Designing a minibinder against a Catellatospora calcium-binding protein

Our target is a calcium-binding protein from an unclassified Catellatospora, possibly just one domain of it.

Target sequence: MVSALQKRKLDLAFAHLDIDGNGQIECDEILALASRLLLSFRHTPASAKGRAALERHERLWDEIARHADADADGAITYHEFHHGMTAAFIRPTGRAVMLRPAVQALIDICDTDGDGLLDLTEFATMHRAFGTSRSDVRVAFAALDADGDGRLSADELTDAAWEFYTSPDPRARGNWFFGELTR

Starting binder: MSDEEYEYLMRILYRVYKMLEPISQRRARSDDDDEDKEFYEELLKFLRKEMREVREEYNEENE

Modelled complex:
């Protein structure tokens, strides 16, 4: 069952990916998002790190498309996106197989120290690459940093992403995963 | 790089350009002293540089 809040969350995610506003997204939008993130950290898509990141995001797309019944040209409609995200991320097995690897893919791009953790600066850069409001970033980081140690781990980010997709609670910490939900 | 790699990279980089330009224009019109304006301007500059370098590398290998 999809709550009104969960629907709003998925609508926001789709709108960030549907650049042309035509009601469909393609693998290239996922790759463009990953490339935008790479460039924000001064990595190029042509580099070894960039090629690895693009390959990982192609695998993520393939898995989503498998669940969303995408056609041969790789386009996913709004309704297929909702089904695919639910099938890939919300089911218990999807957390381990899809969500955690997707979170790790983001960390691998953003983690300048190579310690597997994101600090506030890295998190803020990630949000700027997504195009979210700057006023959200400090609040979002504090909400997600469960240990209060000034760093976000893959486990903390996976918990937040899982909560974003599964919780009906408007105050859930995970609601900050992509920044503020208000329009 | 191969023709396939070049077409792949340029297709993706051009799509990133299409994503970023409206964001940068919106932020540039803001009255706020917004460090995000500089961030998006520098990102577009870096992107255009990368697109140029990818094209140059391809042309050198295919001369």
């Amino acid at each position: 069952m999809v709550s009104a809040l969960q629907k709003r969350k998925l609508d926001l995610a789709f709108a960030h990916l549907d650049i042309d506003g035509n009601g469909q997204i393609e693998c290239d939008e996922i790759l463009a998002l990953a490339s935008r993130l790479l460039l924000s950290f001064r990595h190029t898509p042509a580099s070894a790190k960039g090629r690895a990141a693009l390959e990982r995001h192609e695998r993520l797309w393939d898995e989503i498309a498998r669940h969303a019944d995408a056609d041969a040209d790789g386009a996913i409609t709004y309704h297929e996106f909702h089904h695919g995200m639910t099938a890939a991320f919300i089911r218990p097995t999807g957390r381990a197989v899809m969500l955690r690897p997707a979170v790790q893919a983001l960390i691998d791009i953003c983690d300048t120290d190579g310690d597997g953790l994101l600090d506030l600066t890295e998190f803020a850069t990630m949000h700027r690459a997504f195009g979210t409001s700057r006023s959200d970033v400090r609040v979002a980081f504090a909400a997600l940093d469960a240990d209060g140690d000034g760093r976000l781990s893959a486990d903390e980010l996976t918990d937040a992403a899982w909560e974003f997709y599964t919780s009906p609670d408007p105050r859930a910490r995970g609601n900050w995963f992509f920044g503020e939900l208000t329009r | 790089m191969s023709d396939e790699e070049y077409e792949y990279l340029m297709r993706i980089l051009y799509r990133v350009y299409k994503m970023l330009e409206p964001i940068s224009q919106r932020r540039a019109r803001s009255d706020d002293d917004d460090e995000d304006k500089e961030f998006y301007e520098e990102l577009l500059k870096f992107l255009r540089k990368e697109m140029r370098e990818v094209r140059e590398e391809y042309n050198e290998e295919n001369e």

Every structure and binding outcome here is a computed prediction, and none comes from an assay.

We begin with I23E/L43M, taking the starting binder as the parent. I23 has no lasting contact, while L43, on the second helix, rests against target L39. When the pair is applied, predicted contact with the target should stay about the same, so we keep the parent. E23 finds no partner either, and M43 shifts to target R36. Position 43 seems to tolerate another flexible, nonpolar side chain.

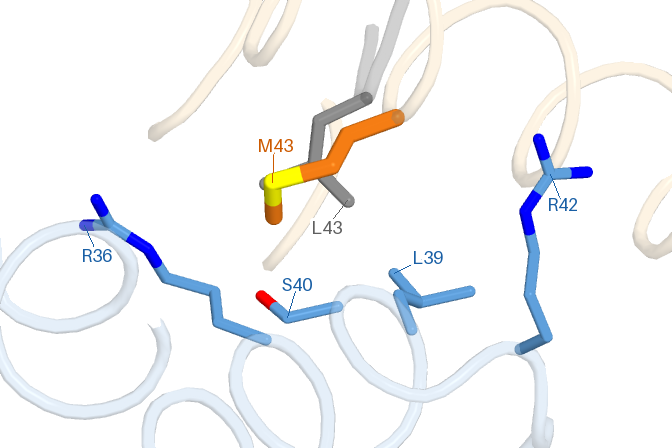
L43M beside target R36, L39, S40 and R42, with the old side chain in gray, the new one in orange and target residues in blue. Here and below, any dashes link polar atoms that lie close in one sampled model; the text follows the consensus of the predictions, so the two can differ.

F39S replaces a ring on the same helix that lies against target S40, T125 and R128. If it is applied, binding is predicted to drop sharply. Serine only grazes R128, and binder E35 and Y40 lose contacts with that arginine too. This is a lone replacement, so we can infer that the ring holds this patch together.

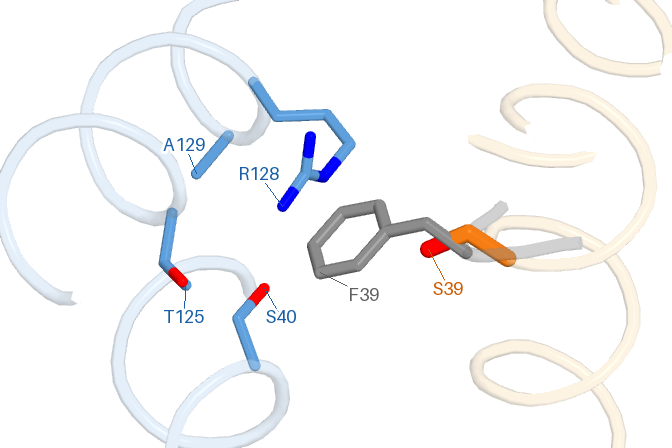
F39S with target S40, T125, R128 and A129.

Now consider I12V/E50D. I12, on the first helix, sits against target D28 and L31, and E50 against target T44. Placed in the parent, these replacements shift predicted binding very unfavorably. The model cannot place the mutant reliably, leaving no contacts to read. Both side chains are shorter by a carbon, so either may fall short of its partner.

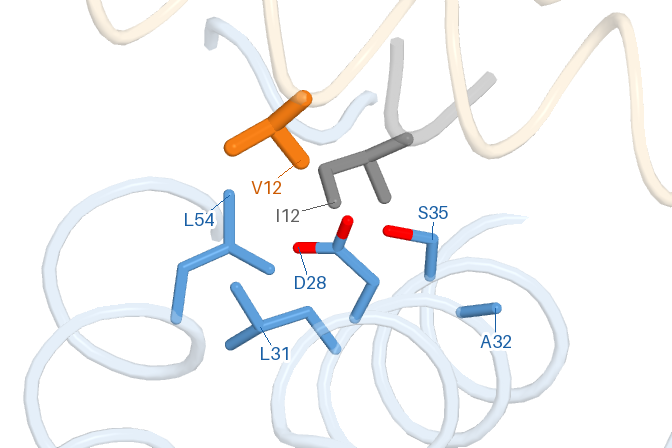
I12V with target D28, L31, A32, S35 and L54.

F39Y/E42Q changes the ring beside target S40, T125 and R128, along with a glutamate that brushes target R42. When it is applied, modelled contact should weaken. Y39 hydrogen-bonds to S40 and stays on R128 but leaves T125, while Q42 still only brushes R42. The hydroxyl may unseat the ring, although losing the negative charge near R42 could also matter.

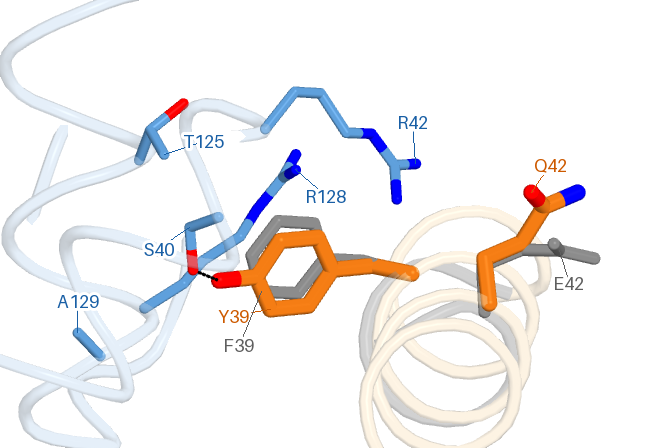
F39Y/E42Q with target S40, R42, T125 and R128.

In I12L/D36A, we replace the isoleucine on target D28 and L31 and an aspartate that forms a salt bridge with target R128. If we do, computed binding goes down steeply, and no dependable pose emerges. Alanine cannot make that bridge, and leucine branches differently from isoleucine, so there are two plausible causes.

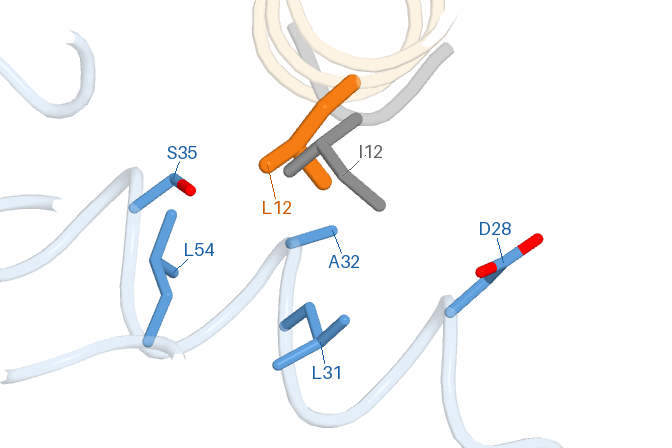
I12L with target D28, L31, A32 and S35.

Both replacements in R15K/Y17R lie on the first helix. R15 bridges to target E26 and E29 and leans on D28, whereas Y17 has no regular partner. Placed in the parent, the pair shifts predicted binding favorably, and this mutant becomes the parent. K15 keeps D28 and E29 but gives up E26, and R17 makes no stable contact. The contacts don't explain the gain, though extra positive charge may suit this acidic stretch of the target.

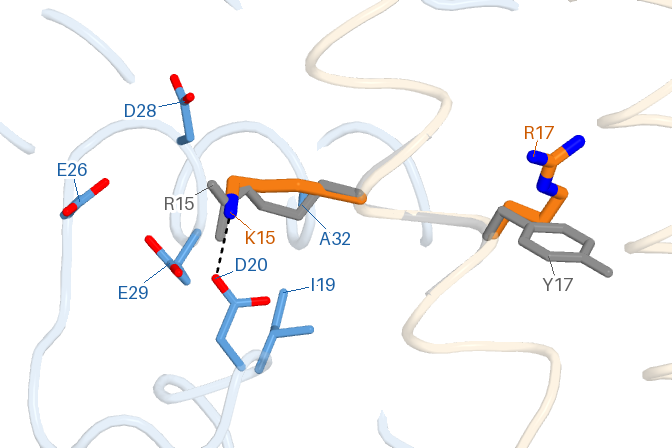
R15K/Y17R with target D20, E26, D28 and E29.

E35D shortens a side chain that, in this parent, only skims target R128. When it is applied, predicted contact should persist essentially unchanged, and the parent stays. D35 skims R128 just as lightly, while binder D33 picks up a salt bridge to target R134. With the charge preserved, length apparently matters little here.

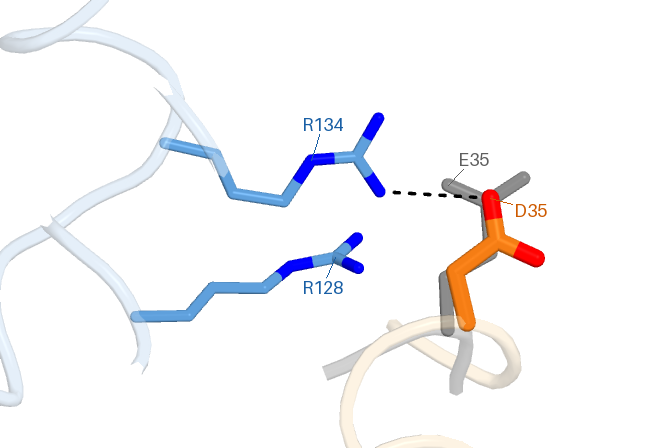
E35D with target R128 and R134.

L43V/E50T alters the residues lying on target L39 and T44, respectively. If it is applied, binding is expected to go down. Both contacts survive, and V43 adds target S40, but on the first helix Y8 loses target L54 and E5 loses its bridge to target R51. Valine and threonine branch close to the backbone and favor helices less, which may disturb how the binder sits.

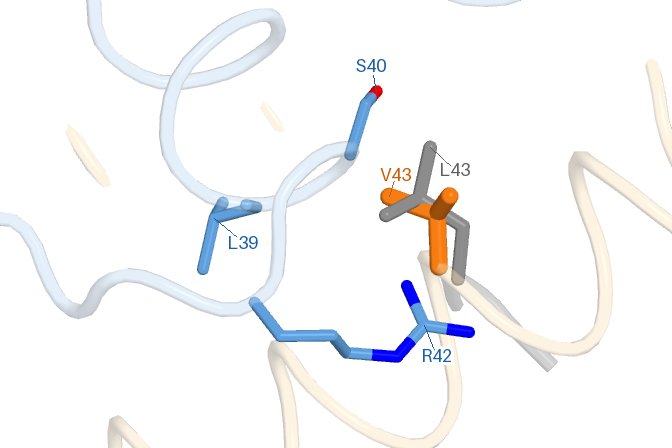
L43V with target L39, S40 and R42.

Take R11P/L47F. R11 lies against target D28 and pairs with its charge, and L47 touches target L39. In the parent, these replacements move modelled binding unfavorably. F47 still reaches L39, but P11 has no lasting contact, and binder I12 also leaves D28. Proline removes the salt bridge and tends to distort a helix, making it the likelier cause.

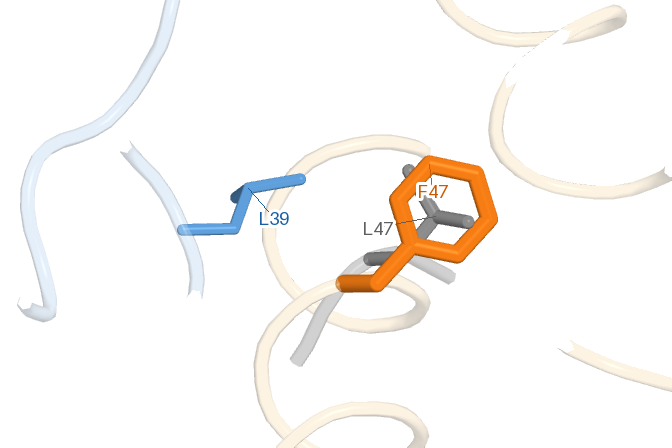
L47F with target L39.

I12Q/F39L changes the isoleucine on target D28 and L31 together with the ring on target R128. When it is applied, predicted contact should weaken greatly. The resulting pose is too uncertain to interpret. Putting a polar amide against L31 and removing the flat ring from R128 could each be costly.

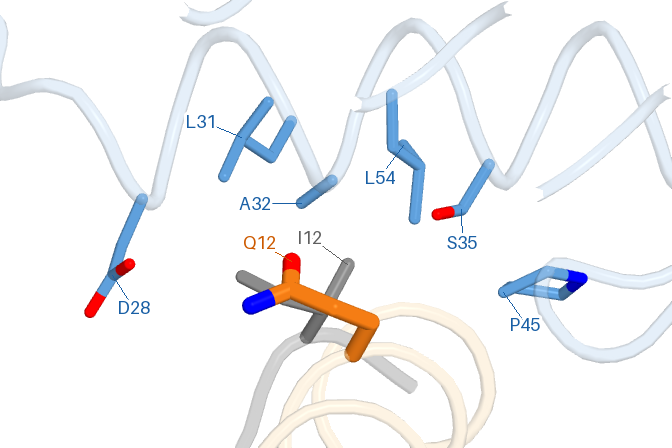
I12Q with target D28, L31, A32 and L54.

K15Y/E35Y brings in two tyrosines. K15 touches target D28 and bridges to E29, while E35 has only glancing contact with target R128. If these are applied, computed binding goes down. Y35 hydrogen-bonds to R128 and lies against both it and target R134, but Y15 keeps only D28. The new contacts apparently cannot make up for removing charges that complement the target.

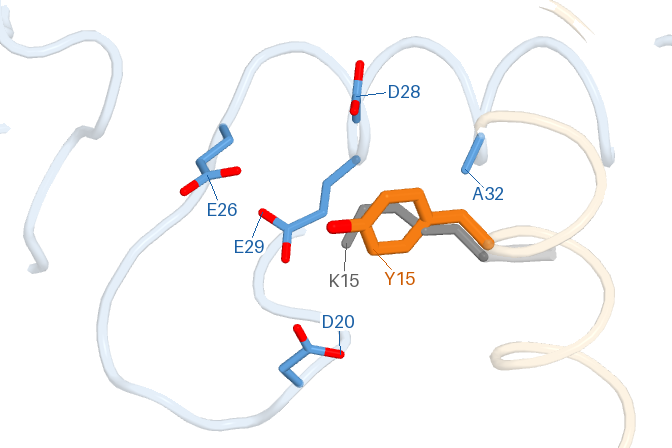
K15Y with target D20, E26, D28 and E29.

In L9Y/E53R, the leucine rests on P45 and A46 in a target loop, and the glutamate has no settled contact. Placed in the parent, the pair shifts predicted binding favorably, so we carry both forward. Y9 covers the same two residues and R53 just reaches A46, though a few contacts elsewhere disappear. A broad ring may cover the proline better, but the charge reversal could equally contribute.

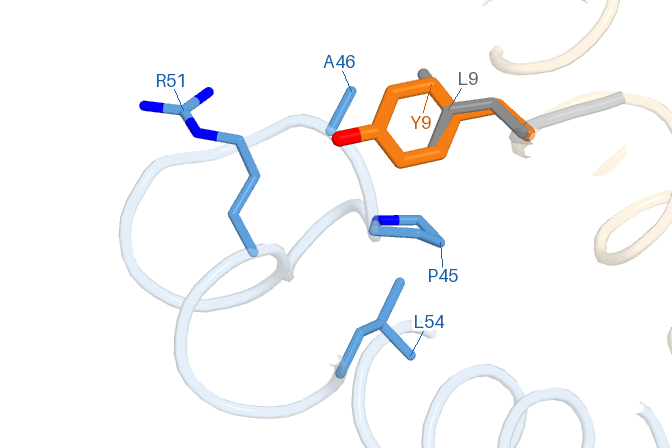
L9Y with target P45, A46, R51 and L54.

Next comes K15R/L43R. K15 now bridges to target D20 and E29 and touches D28, while L43 lies on target L39. When the pair is applied, modelled contact should weaken markedly. R15 returns to its original partners, E26, D28 and E29. R43 leaves L39, hydrogen-bonds to the backbone of target S40 and comes close to target R42. That repulsion and the lost nonpolar contact probably hurt, although undoing R15K may add to the cost.

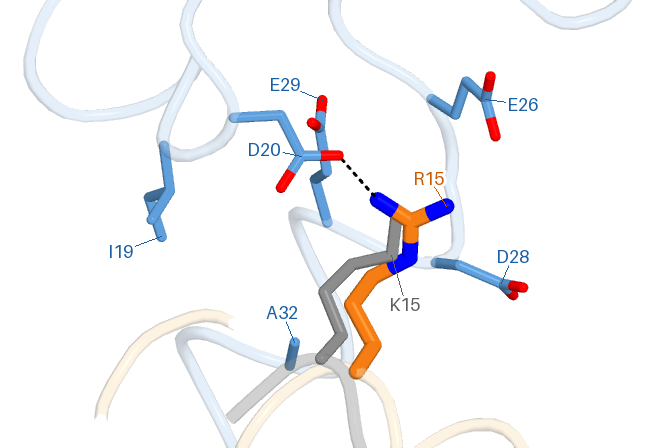
K15R with target D20, E26, D28 and E29.

M19K replaces a first-helix methionine lying against target I19 and R36. If it is applied, binding is predicted to go up, and this mutant is our new parent. K19 retains both contacts and adds a hydrogen bond to the backbone of target H16, while binder K18 gains contact with target I19. Lysine's carbon chain seems to stand in for methionine while its amino group supplies the extra bond.

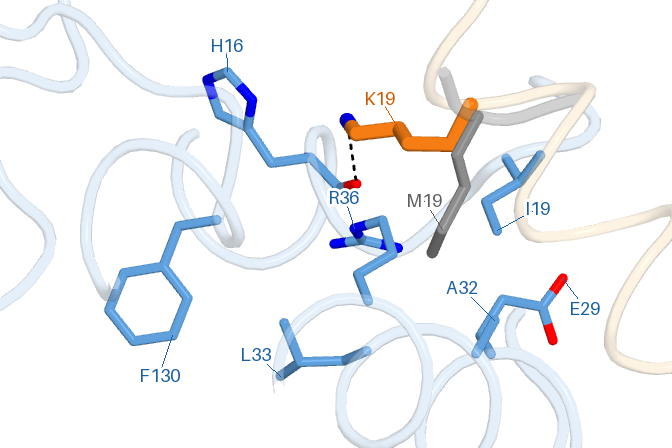
M19K with target H16, I19, A32 and R36.

With I12Y/E50Y, we enlarge the residues touching target L31 and T44, respectively. Placed in the parent, they shift computed binding strongly for the worse. Y12 spreads across target D28, L31, A32 and S35, and Y50 adds target P45 and a hydrogen bond to the A46 backbone. Yet binder Y8 loses target L54, L13 loses P45, and K19 loses its bond to H16. The added bulk may push neighboring residues off the target.

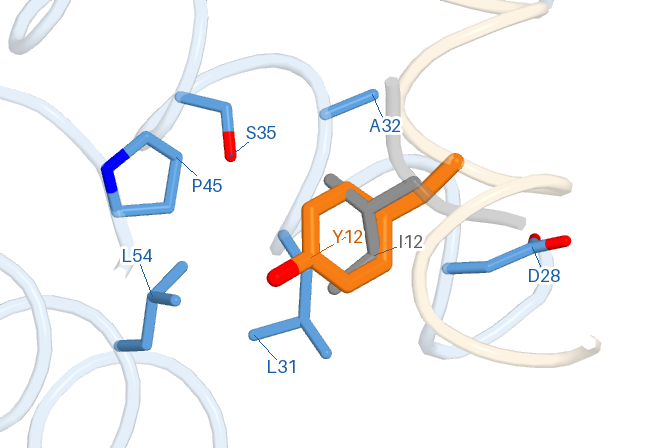
I12Y with target D28, L31, A32 and S35.

I12L/L13F changes adjacent residues that sit on target L31 and P45, respectively. When it is applied, predicted contact should weaken severely, and the model finds no trustworthy arrangement. Both mutants containing L12 fare this way, which suggests a need for isoleucine's shape, though F13 could also be too large.

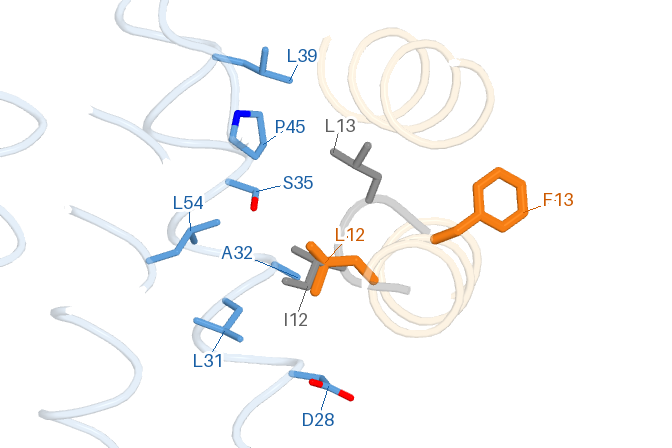
I12L/L13F with target L31, L39, P45 and L54.

R11H/F46W replaces the arginine paired with target D28 and a ring that spans target L39, R42 and T44. If it is applied, binding is expected to fall. H11 keeps a hydrogen bond to D28 without the salt bridge, and W46 holds only R42. A mostly neutral histidine and an oversized ring may each fit less well.

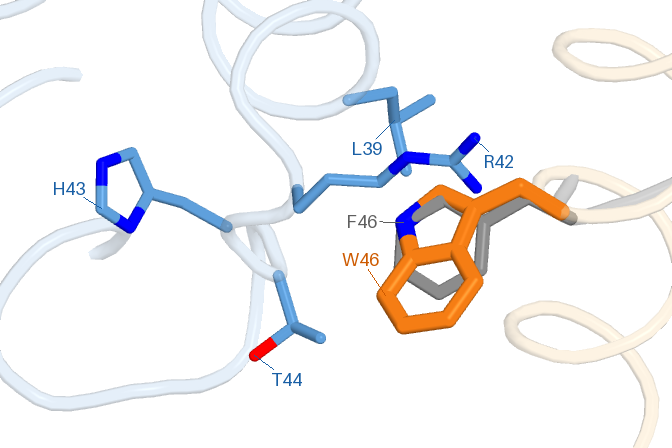
F46W with target L39, R42, H43 and T44.

In Y8F/L13H, the tyrosine lies on target L31 and L54 and hydrogen-bonds to E58, while the leucine touches target P45. Placed in the parent, the pair shifts predicted binding very unfavorably. F8 keeps both leucines but cannot bond to E58, and H13 has no steady partner. The binder moves, with Y9 leaving P45 and A46, so either lost contact may help fix its position.

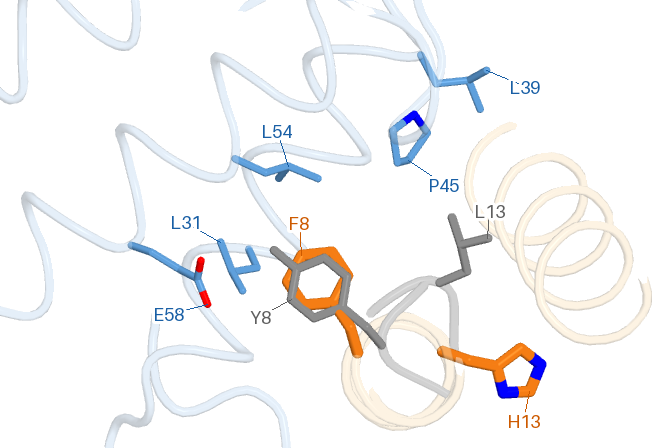
Y8F/L13H with target L31, P45, L54 and E58.

The best design overall carries L9Y/R15K/Y17R/M19K/E53R. It is predicted to bind far better than the starting binder, with a confidently modelled interface.

Final binder: MSDEEYEYYMRILYKVRKKLEPISQRRARSDDDDEDKEFYEELLKFLRKEMRRVREEYNEENE

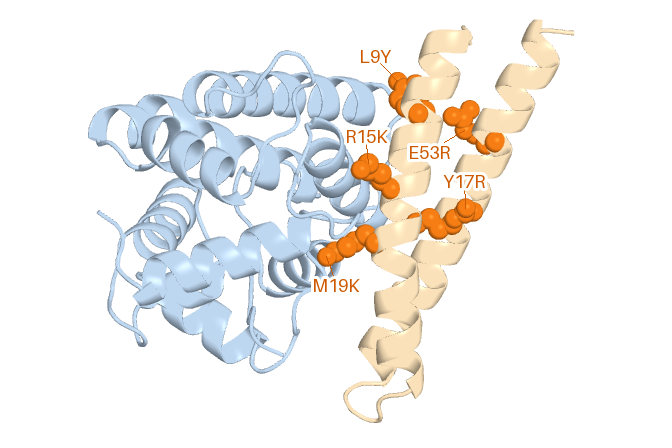
The whole final complex, with the target in pale blue, the binder in pale orange and side chains that differ from the start as orange spheres.

So what does this target want? On the binder's first helix, the predictions favor Y8 and I12 against target L31, with the Y8 hydroxyl reaching E58, and Y9 and L13 over target P45. Every mutant that changes I12 fares far worse, although each carries a second replacement. They also favor positive side chains, R11 and K15, facing target D20, D28 and E29, and a lysine at 19 reaching the target's H16 backbone.

On the second helix, they favor phenylalanine at 39 and acidic residues at 35 and 36 around target R128. Further along, they favor leucine or methionine at 43, with F46 and E50 left in place by target L39 and T44. The clearest evidence concerns F39 and K19, each tested alone. The predictions argue against shrinking the ring at 39, reshaping position 12, putting proline in the first helix, setting a positive charge at 43 beside target R42, and adding bulk that gains local contacts while displacing others.